Designing a minibinder against a Bacteroidales transposase

The target is a transposase from Bacteroidales, possibly a single domain of it: MNNSIFNDFVVHFATASITSLVESFNSQVGNRGFTSARAAHDVALIRELIRRGIDVSAVYDGKWISFAKRVVLNNNKLEIAG

The starting binder is: MSEELEKLLKEAEGNIKAQIRILGYLAENIGKYSKEEILEVLEALGEEFKKINEEVAFFFQAPRDIEGDEDFKNFLKFLEEFLKEKFQ

Predicted complex (target, then binder):
């Protein structure tokens, strides 16, 4: 069940524009809650950004993914907006 | 991390099913441990599961911004069930 929701997000993000991926990231900023859809969405999103070669180091330190602050895309790298 | 949690991790080392059961234990005892202690356990378990399946490790890395015991409990239960499905 949870794997199928995750796969749906993987497929959806695989063809999304980079602008759409950044907006999807920003839609989660400040979200302190949890649903299974959130987990699937957030993991699939970060995975796709990495797969495309986007530098996600501002929001992913290899240990934790953080949706604490909004981002913008500059020169193939996610940067903290603000 | 408490000695109790360190012992649980050590006893479960190399045993996928025992490691998955730790997640259920933490969920049922969410108020007993600090978020920081639970995150340390998740980090340790994530490194163990990364050796088997790198994709799975991302799910261990997603909980940092979750606040509130109920939401964090729900995350732990989600992770437990996800792993049971993946490795059963």
């Amino acid at each position: 069940m949870n794997n199928s929701i995750f796969n749906d997000f993987v497929v959806h993000f695989a063809t999304a524009s980079i602008t759409s991926l950044v907006e999807s990231f920003n839609s989660q900023v400040g979200n302190r809650g949890f649903t299974s859809a959130r987990a699937a969405h957030d993991v699939a999103l970060i995975r796709e950004l990495i797969r495309r070669g986007i530098d996600v180091s501002a929001v992913y330190d290899g240990k934790w993914i953080s949706f604490a602050k909004r981002v913008v895309l500059n020169n193939n790298k996610l940067e903290i907006a603000g | 991390m408490s000695e109790e949690l360190e012992k649980l991790l050590k006893e479960a080392e190399g045993n996928i099913k025992a490691q998955i059961r730790i997640l259920g234990y933490l969920a049922e005892n969410i108020g007993k441990y600090s978020k920081e202690e639970i995150l340390e356990v998740l980090e340790a378990l994530g490194e163990e599961f990364k050796k088997i399946n790198e994709e799975v490790a991302f799910f261990f890395q997603a909980p940092r911004d979750i606040e509130g015991d109920e939401d964090f409990k729900n995350f732990l239960k989600f992770l437990e069930e996800f792993l049971k499905e993946k490795f059963q």

All structures and binding effects described here are computed predictions, not measurements.

The binder bearing Gly68Ser is predicted to stick to the target less well than the starting design, which is kept. Binder Gly68 lies in the loop between helices 4 and 5 and has no lasting contact with the target. With serine there, the complex cannot be modelled reliably, so the contacts offer no explanation.

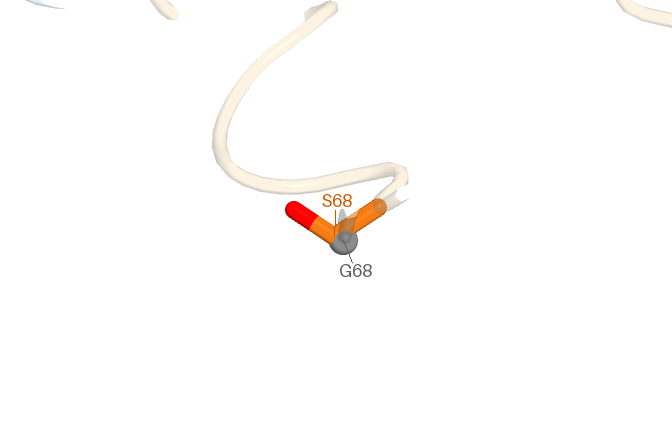
Gly68Ser is shown with the old residue in gray and the new in orange, while target residues, blue in these close-ups, are too distant to appear. The close-ups each come from a single predicted structure, whose polar contacts are dashed; some don't hold up in repeat predictions, and the text doesn't count them.

The variant with Leu39Phe and Glu55Ala is expected to lose a great deal of affinity and is set aside. In the starting binder, Leu39 on helix 3 rests against target Trp64, while Glu55 on helix 4 touches target Phe6 and forms a salt bridge with Arg47. The variant has no dependable placement. Alanine cannot keep the charge pair and phenylalanine may crowd the tryptophan, but either could be responsible.

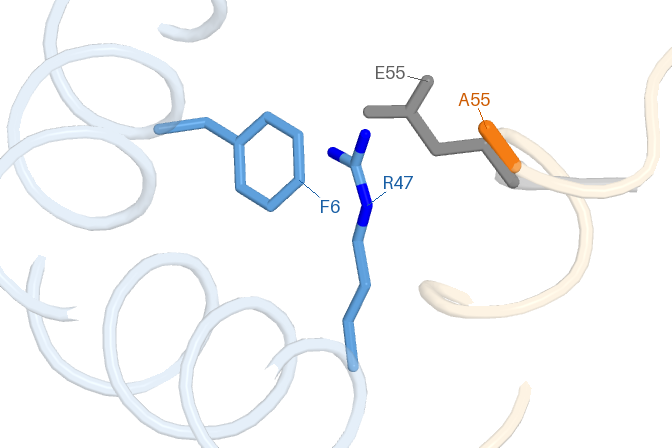
Glu55Ala is overlaid on the earlier design's pose, beside target Phe6 and Arg47.

With Gln61Ala, Ala62Met and Glu67Gly in place, the binder appears in the model to outbind the starting design, and it becomes the best design so far. On binder helix 4, Ala62 made no regular contact, whereas Met62 reaches target Arg38, Ala39, Asp42 and Val43. Ala61 gives up the glutamine's hydrogen bonds to target Tyr60 and Gly62, but lies against Trp64 and keeps a backbone hydrogen bond with Ile65. In the binder's loop, Gly67 loses the salt bridge to target Arg32 and retains the backbone hydrogen bond. New packing by the flexible methionine plausibly outweighs the polar losses, although no mutation is tested alone.

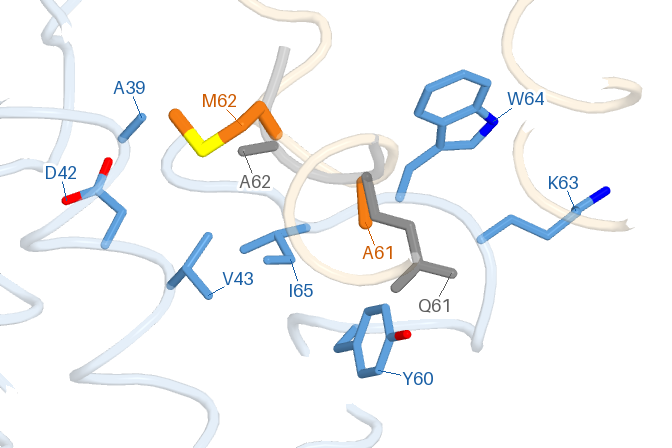
Gln61Ala and Ala62Met are shown with target Ala39, Asp42, Val43, Tyr60, Trp64 and Ile65.

Relative to the best design so far, Gly67Asp with Phe78Val seems, by prediction, to strongly disfavor complex formation. Binder Asp67 lacks the backbone hydrogen bond that glycine made with target Arg32. On binder helix 5, Phe78 covered target Met1, Phe34, Ser36 and Ala39, while the smaller valine reaches only Phe34, Thr35 and Ser36. Binder Asp71 also loses its hold on target Gly33 and Phe34, suggesting that this whole side of the interface loosens.

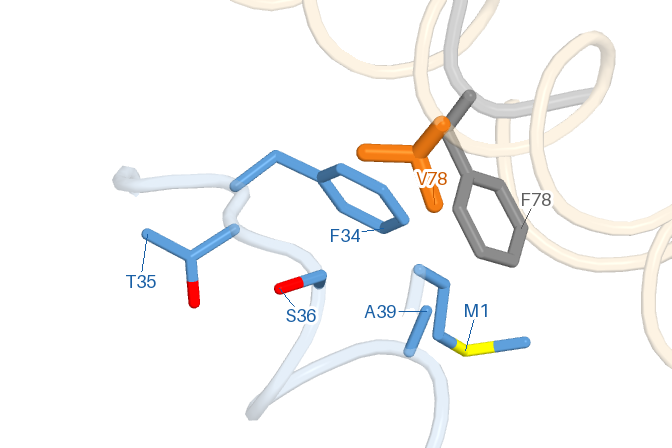
Phe78Val is shown with target Met1, Phe34, Thr35, Ser36 and Ala39.

Our model estimates that Arg21Glu with Phe58Leu boosts binding, and both are carried forward. Binder position 21, on helix 2, stays clear of the target with either charge. On helix 4, Leu58 keeps the phenylalanine's contacts with target Val43, Arg47 and Tyr60 but drops Ile46 and Ile50. Elsewhere, binder Glu55 regains target Phe6 and binder Asn74 regains Phe34, while contacts with Met1 disappear. A smaller side chain may let the helix settle differently, but the contacts do not clearly account for the gain.

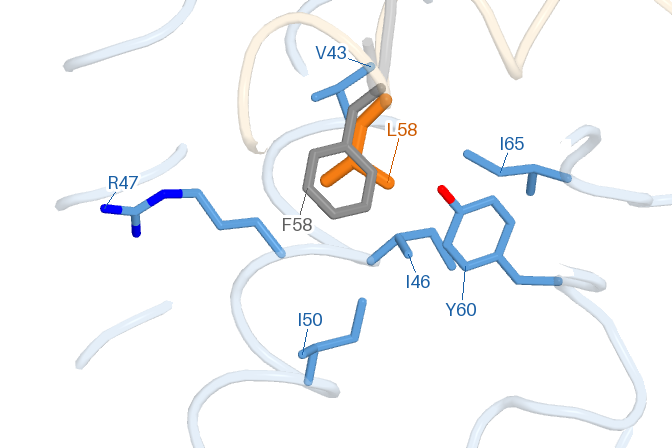
Phe58Leu is shown with target Val43, Ile46, Arg47, Ile50 and Tyr60.

Phe60Tyr with Arg64Phe is predicted to be highly detrimental to binding. Both positions are on binder helix 4 near target Trp64, which Phe60 only grazes and Arg64 lies against. No trustworthy complex emerges for the variant, so we cannot tell whether the added hydroxyl or the rigid ring in place of arginine is the problem.

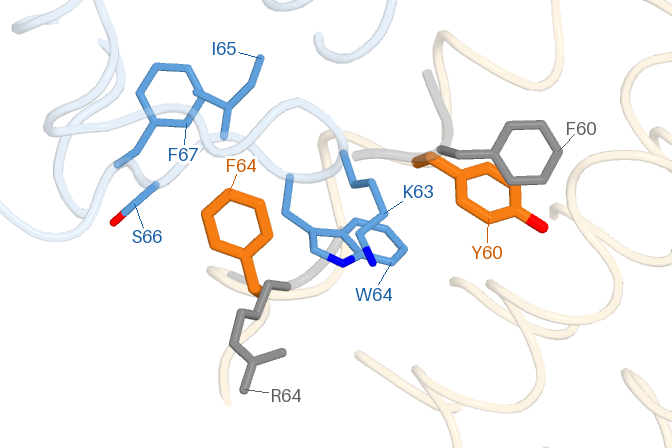
Arg64Phe and Phe60Tyr are shown near target Lys63, Trp64, Ile65, Ser66 and Phe67.

The binder bearing Phe59Val is predicted to stick to the target less well than the best design so far. Phe59, on binder helix 4, covers a nonpolar patch formed by target Phe6, Ala39 and Val43. Valine just brushes Val43, and nearby binder Glu55 loses both Phe6 and its salt bridge with Arg47. This single mutation suggests that being hydrophobic is not enough here: the side chain must also be large enough to span the patch.

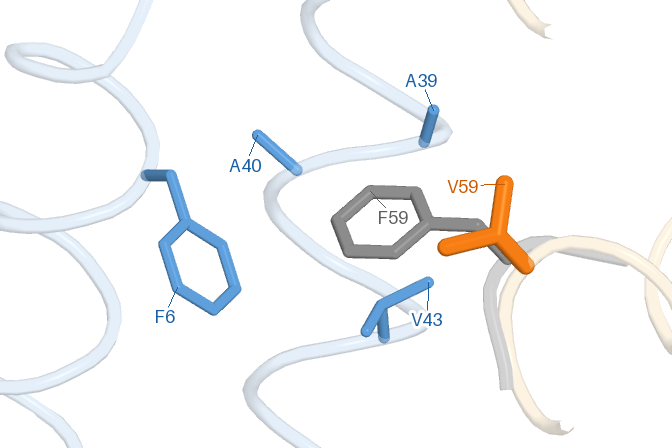
Phe59Val is shown with target Phe6, Ala39, Ala40 and Val43.

The variant with Glu43Ile, Glu55Gln and Glu81Pro is expected to lose much of its affinity. Glu43, on binder helix 3, pairs with target Lys63 and touches Trp64, Glu55 pairs with target Arg47, and Glu81, on helix 5, only skims target Asn2. The variant cannot be placed with confidence. It removes the charges behind two salt bridges and puts proline, which has no backbone amide hydrogen, into a helix. Any of these could be costly.

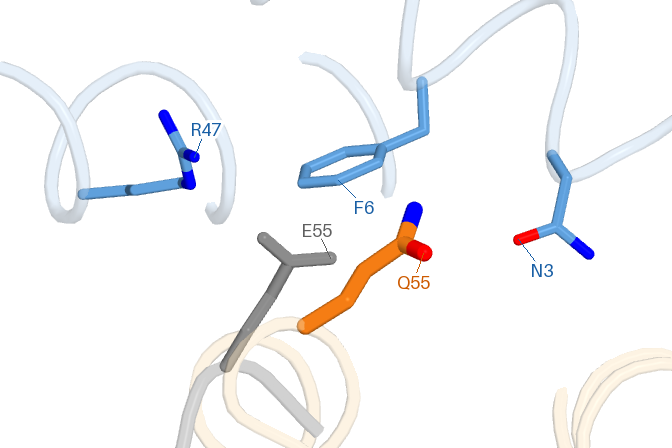
Glu55Gln is overlaid on the earlier design's pose, beside target Asn3, Phe6 and Arg47.

With Phe60Ser, Ala61Leu and Asp65Met in place, the binder is modelled to fall far short of the best design so far. On binder helix 4, Phe60 has little target contact, Ala61 sits against target Trp64 and Ile65, and Asp65 hydrogen bonds to the backbone of target Phe67. The variant's binding geometry is uncertain. Methionine is a poor substitute for that hydrogen-bonding carboxylate, and losing the ring at 60 might disturb the binder's own packing.

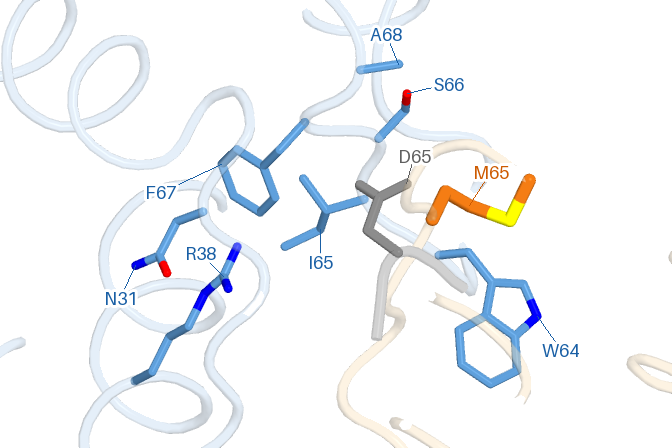
Asp65Met is shown with target Asn31, Arg38, Trp64, Ile65, Ser66 and Phe67.

Relative to the best design so far, Pro63Ala is predicted to favor complex formation, and it is adopted. Proline on binder helix 4 leaned on target Trp64, which alanine hardly reaches. However, binder Leu58 now meets target Ile65, Ala61 meets target Tyr60, and Asp65 gains a salt bridge with target Arg38, although Glu55 packs less against Arg47. Alanine suits a helix better than proline, so the benefit probably comes from how the backbone presents the neighboring side chains.

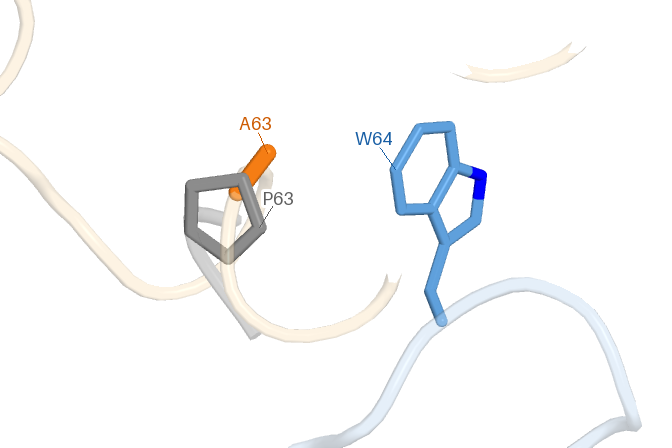
Pro63Ala is shown beside target Trp64.

Our model estimates that Lys86Arg leaves binding about the same, and it is not kept. Near the end of binder helix 5, lysine is marginally in contact with target Asn3, and arginine forms a hydrogen bond with it. An exposed hydrogen bond competes with water, which may be why this one adds so little.

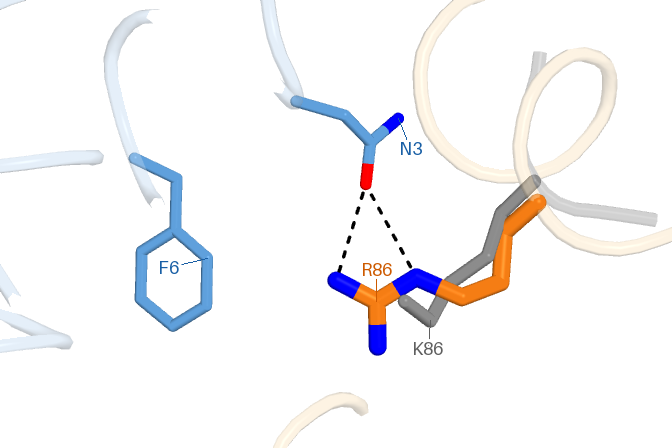
Lys86Arg is shown with target Asn3 and Phe6.

Glu47Arg with Arg64Asn is likely to be neutral for predicted binding, so the best design so far stands. On binder helix 3, Glu47 scarcely touches target Gly62, and arginine makes no persistent contact. Binder Asn64 rests on target Trp64 as the arginine did, suggesting that this contact does not require a positive charge.

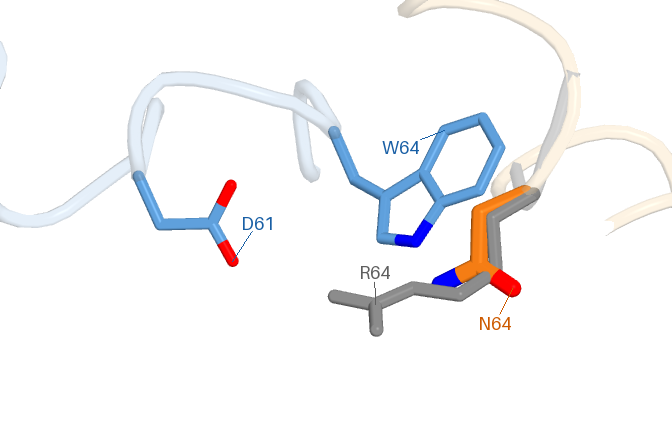
Arg64Asn is shown with target Asp61 and Trp64.

The binder bearing Phe59Tyr is predicted to stick to the target about as well as the best design so far, and phenylalanine stays. Tyrosine still covers target Ala39 and Val43, trading Phe6 for Met1, while binder Met62 exchanges target Asp42 and Val43 for Phe34. Set beside the valine result, this suggests that a large ring matters at 59 and that a hydroxyl can be accommodated.

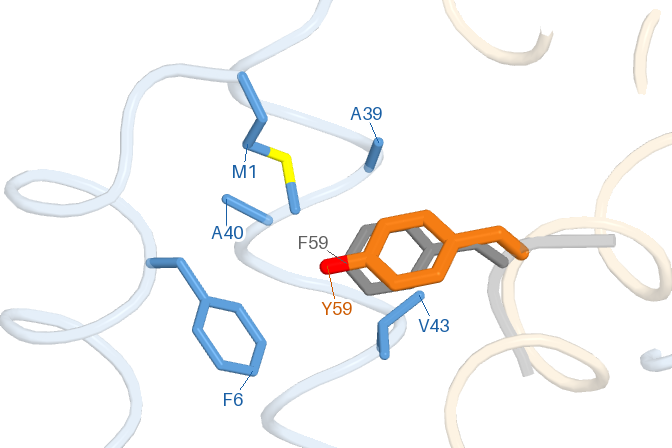
Phe59Tyr is shown with target Met1, Phe6, Ala39, Ala40 and Val43.

The variant with Glu47Ala and Gly67Phe is expected to keep roughly the same affinity and is not adopted. Binder Ala47 does not engage the target. Binder Phe67 preserves the backbone hydrogen bond with target Arg32 and adds packing against it, while binder Asp71 loses its hydrogen bond to target Phe34. Glutamate, glycine and phenylalanine at 67 all make the Arg32 bond, so it evidently needs no one particular side chain.

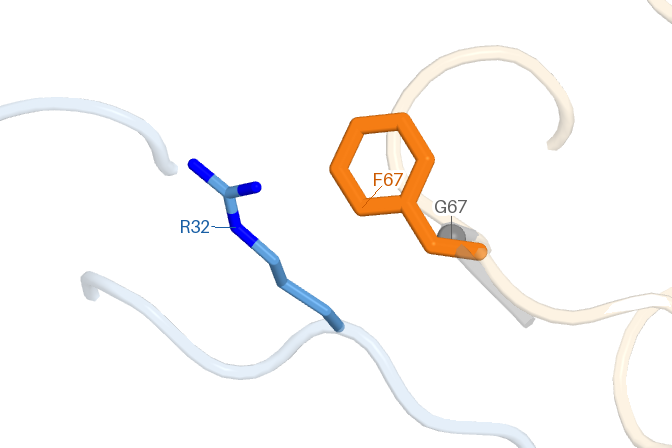
Gly67Phe is shown beside target Arg32.

With Phe59Tyr, Ala63Arg and Asp71Asn in place, the binder appears in the model to greatly underperform the best design so far. Binder Tyr59 keeps target Ala39 and Val43, and Arg63 reaches the backbone of target Lys63. On binder helix 5, Asn71 retains target Gly33 but loses the aspartate's packing and backbone hydrogen bond with Phe34. Since Phe59Tyr alone was neutral, suspicion falls on the other two mutations or on the combination.

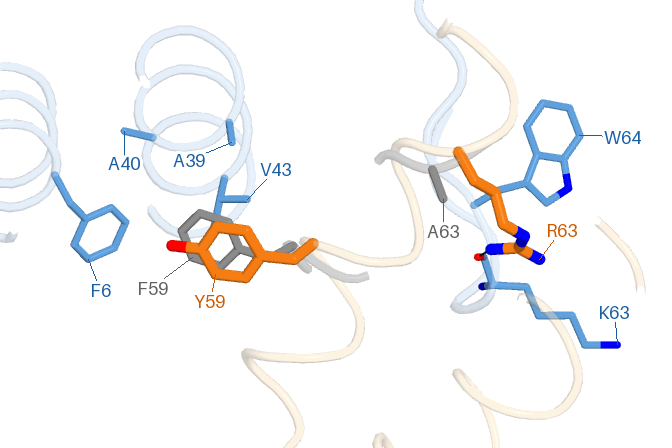
Phe59Tyr and Ala63Arg are shown with target Phe6, Ala39, Val43, Lys63 and Trp64.

Relative to the best design so far, Glu43Asp with Ala63Trp is predicted to sharply disfavor complex formation. The shorter binder Asp43 keeps the salt bridge with target Lys63 but no longer reaches Trp64. Binder Trp63 lies against target Phe34, Arg38 and Ala39, while binder Met62 loses Arg38 and the packing that Leu58 and Ala61 gained with Pro63Ala disappears. The bulky ring may be making its contacts at its neighbors' expense.

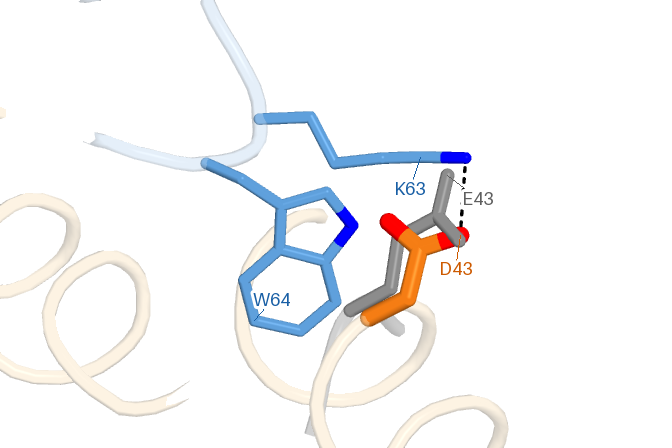
Glu43Asp is shown with target Lys63 and Trp64.

Our model estimates that Leu58Met with Phe60Trp greatly diminishes binding. Binder Met58 keeps target Val43 and Tyr60 and adds Ile46, but gives up Arg47 and Ile65. Binder Trp60 remains at the fringe of target Trp64. These modest changes do not explain so large a loss, though the bigger ring might strain the binder itself.

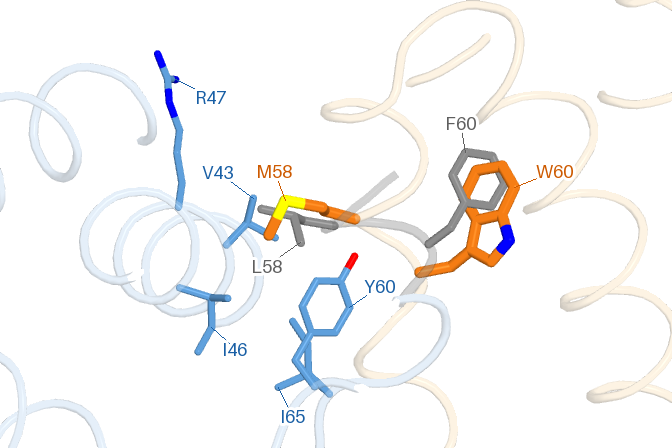
Leu58Met and Phe60Trp are shown with target Val43, Ile46, Arg47, Tyr60 and Ile65.

Phe59Gln with Arg64Tyr is predicted to be very detrimental to binding. Polar Gln59 on the binder abandons target Phe6 and Ala39 and only grazes Val43. Binder Tyr64 touches target Trp64 and Ser66, but binder Asp65 loses its salt bridge with Arg38 and Asp71 loses target Phe34. Uncovering the nonpolar patch fits the valine result, although the tyrosine may also contribute.

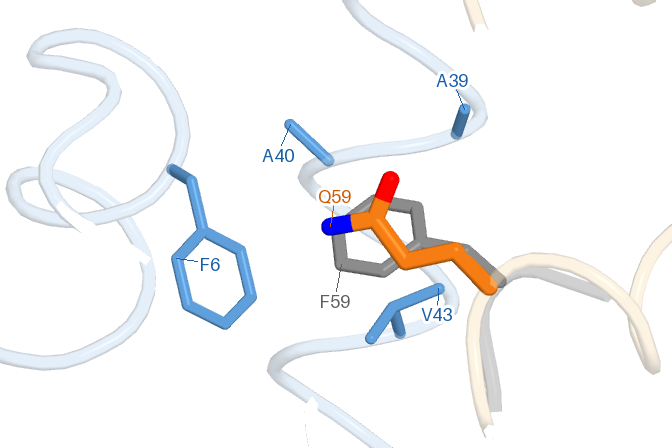
Phe59Gln is shown with target Phe6, Ala39, Ala40 and Val43.

The binder bearing Gly68Ser, Phe82Leu and Lys86Glu is predicted to stick to the target better than the best design so far, and replaces it. On binder helix 5, Leu82 keeps target Asn3 and trades Asn2 for Met1. Glu86 packs against Met1 and hydrogen bonds to the backbone of Asn2, a natural role for a carboxylate. Binder Val56 and Phe59 also gain Met1, while Asp71 loses its hydrogen bond to target Phe34. Ser68 makes no stable contact and was unfavorable alone in the starting design, so a closer grip on the target's N-terminus is the likelier explanation.

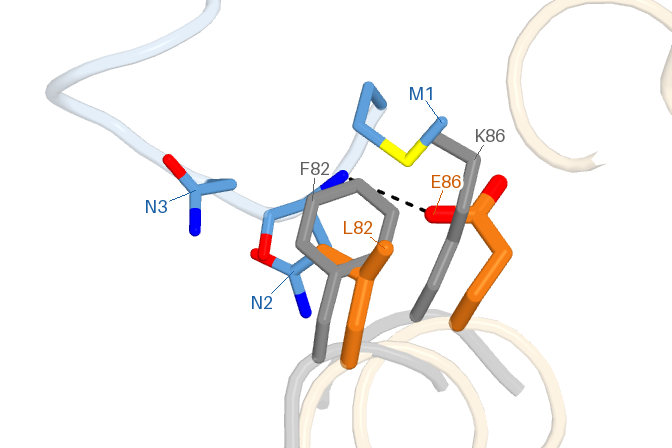
Phe82Leu and Lys86Glu are shown with target Met1, Asn2 and Asn3.

This variant is the best overall, with a confidently modelled interface and predicted binding far better than at the start. It carries Arg21Glu, Phe58Leu, Gln61Ala, Ala62Met, Pro63Ala, Glu67Gly, Gly68Ser, Phe82Leu and Lys86Glu: MSEELEKLLKEAEGNIKAQIEILGYLAENIGKYSKEEILEVLEALGEEFKKINEEVALFFAMARDIGSDEDFKNFLKFLEELLKEEFQ

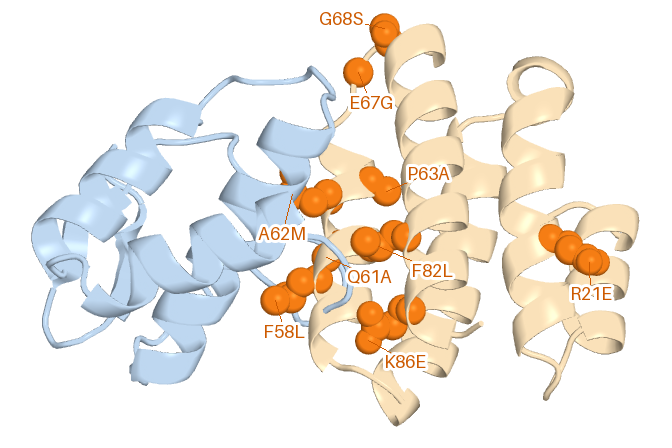
The whole final complex is shown with the target in pale blue, the binder in pale orange and the side chains that differ from the start as orange spheres.

The predictions favor a binder whose helix 4 covers the nonpolar surface around target Phe6, Ala39 and Val43, with an aromatic ring at 59, flanked by Leu58 and Met62, and alanines at 61 and 63. Around this center, they favor acidic binder residues facing the target's basic ones: Glu43 with Lys63, Glu55 with Arg47 and Asp65 with Arg38. Binder Leu39 and Arg64 lie against target Trp64, and the backbone at 67 bonds to target Arg32. On helix 5, Asp71, Phe75 and Phe78 gather around target Phe34, while Leu82 and Glu86 hold the target's N-terminus.

The clearest things to avoid are a small side chain at binder position 59 and proline at 63. Variants that remove the acidic groups, shrink Phe78, replace Phe60, or put bulky residues at 63 or aromatic rings at 64 are also predicted to bind much worse, but each carries several mutations, so those warnings are less certain.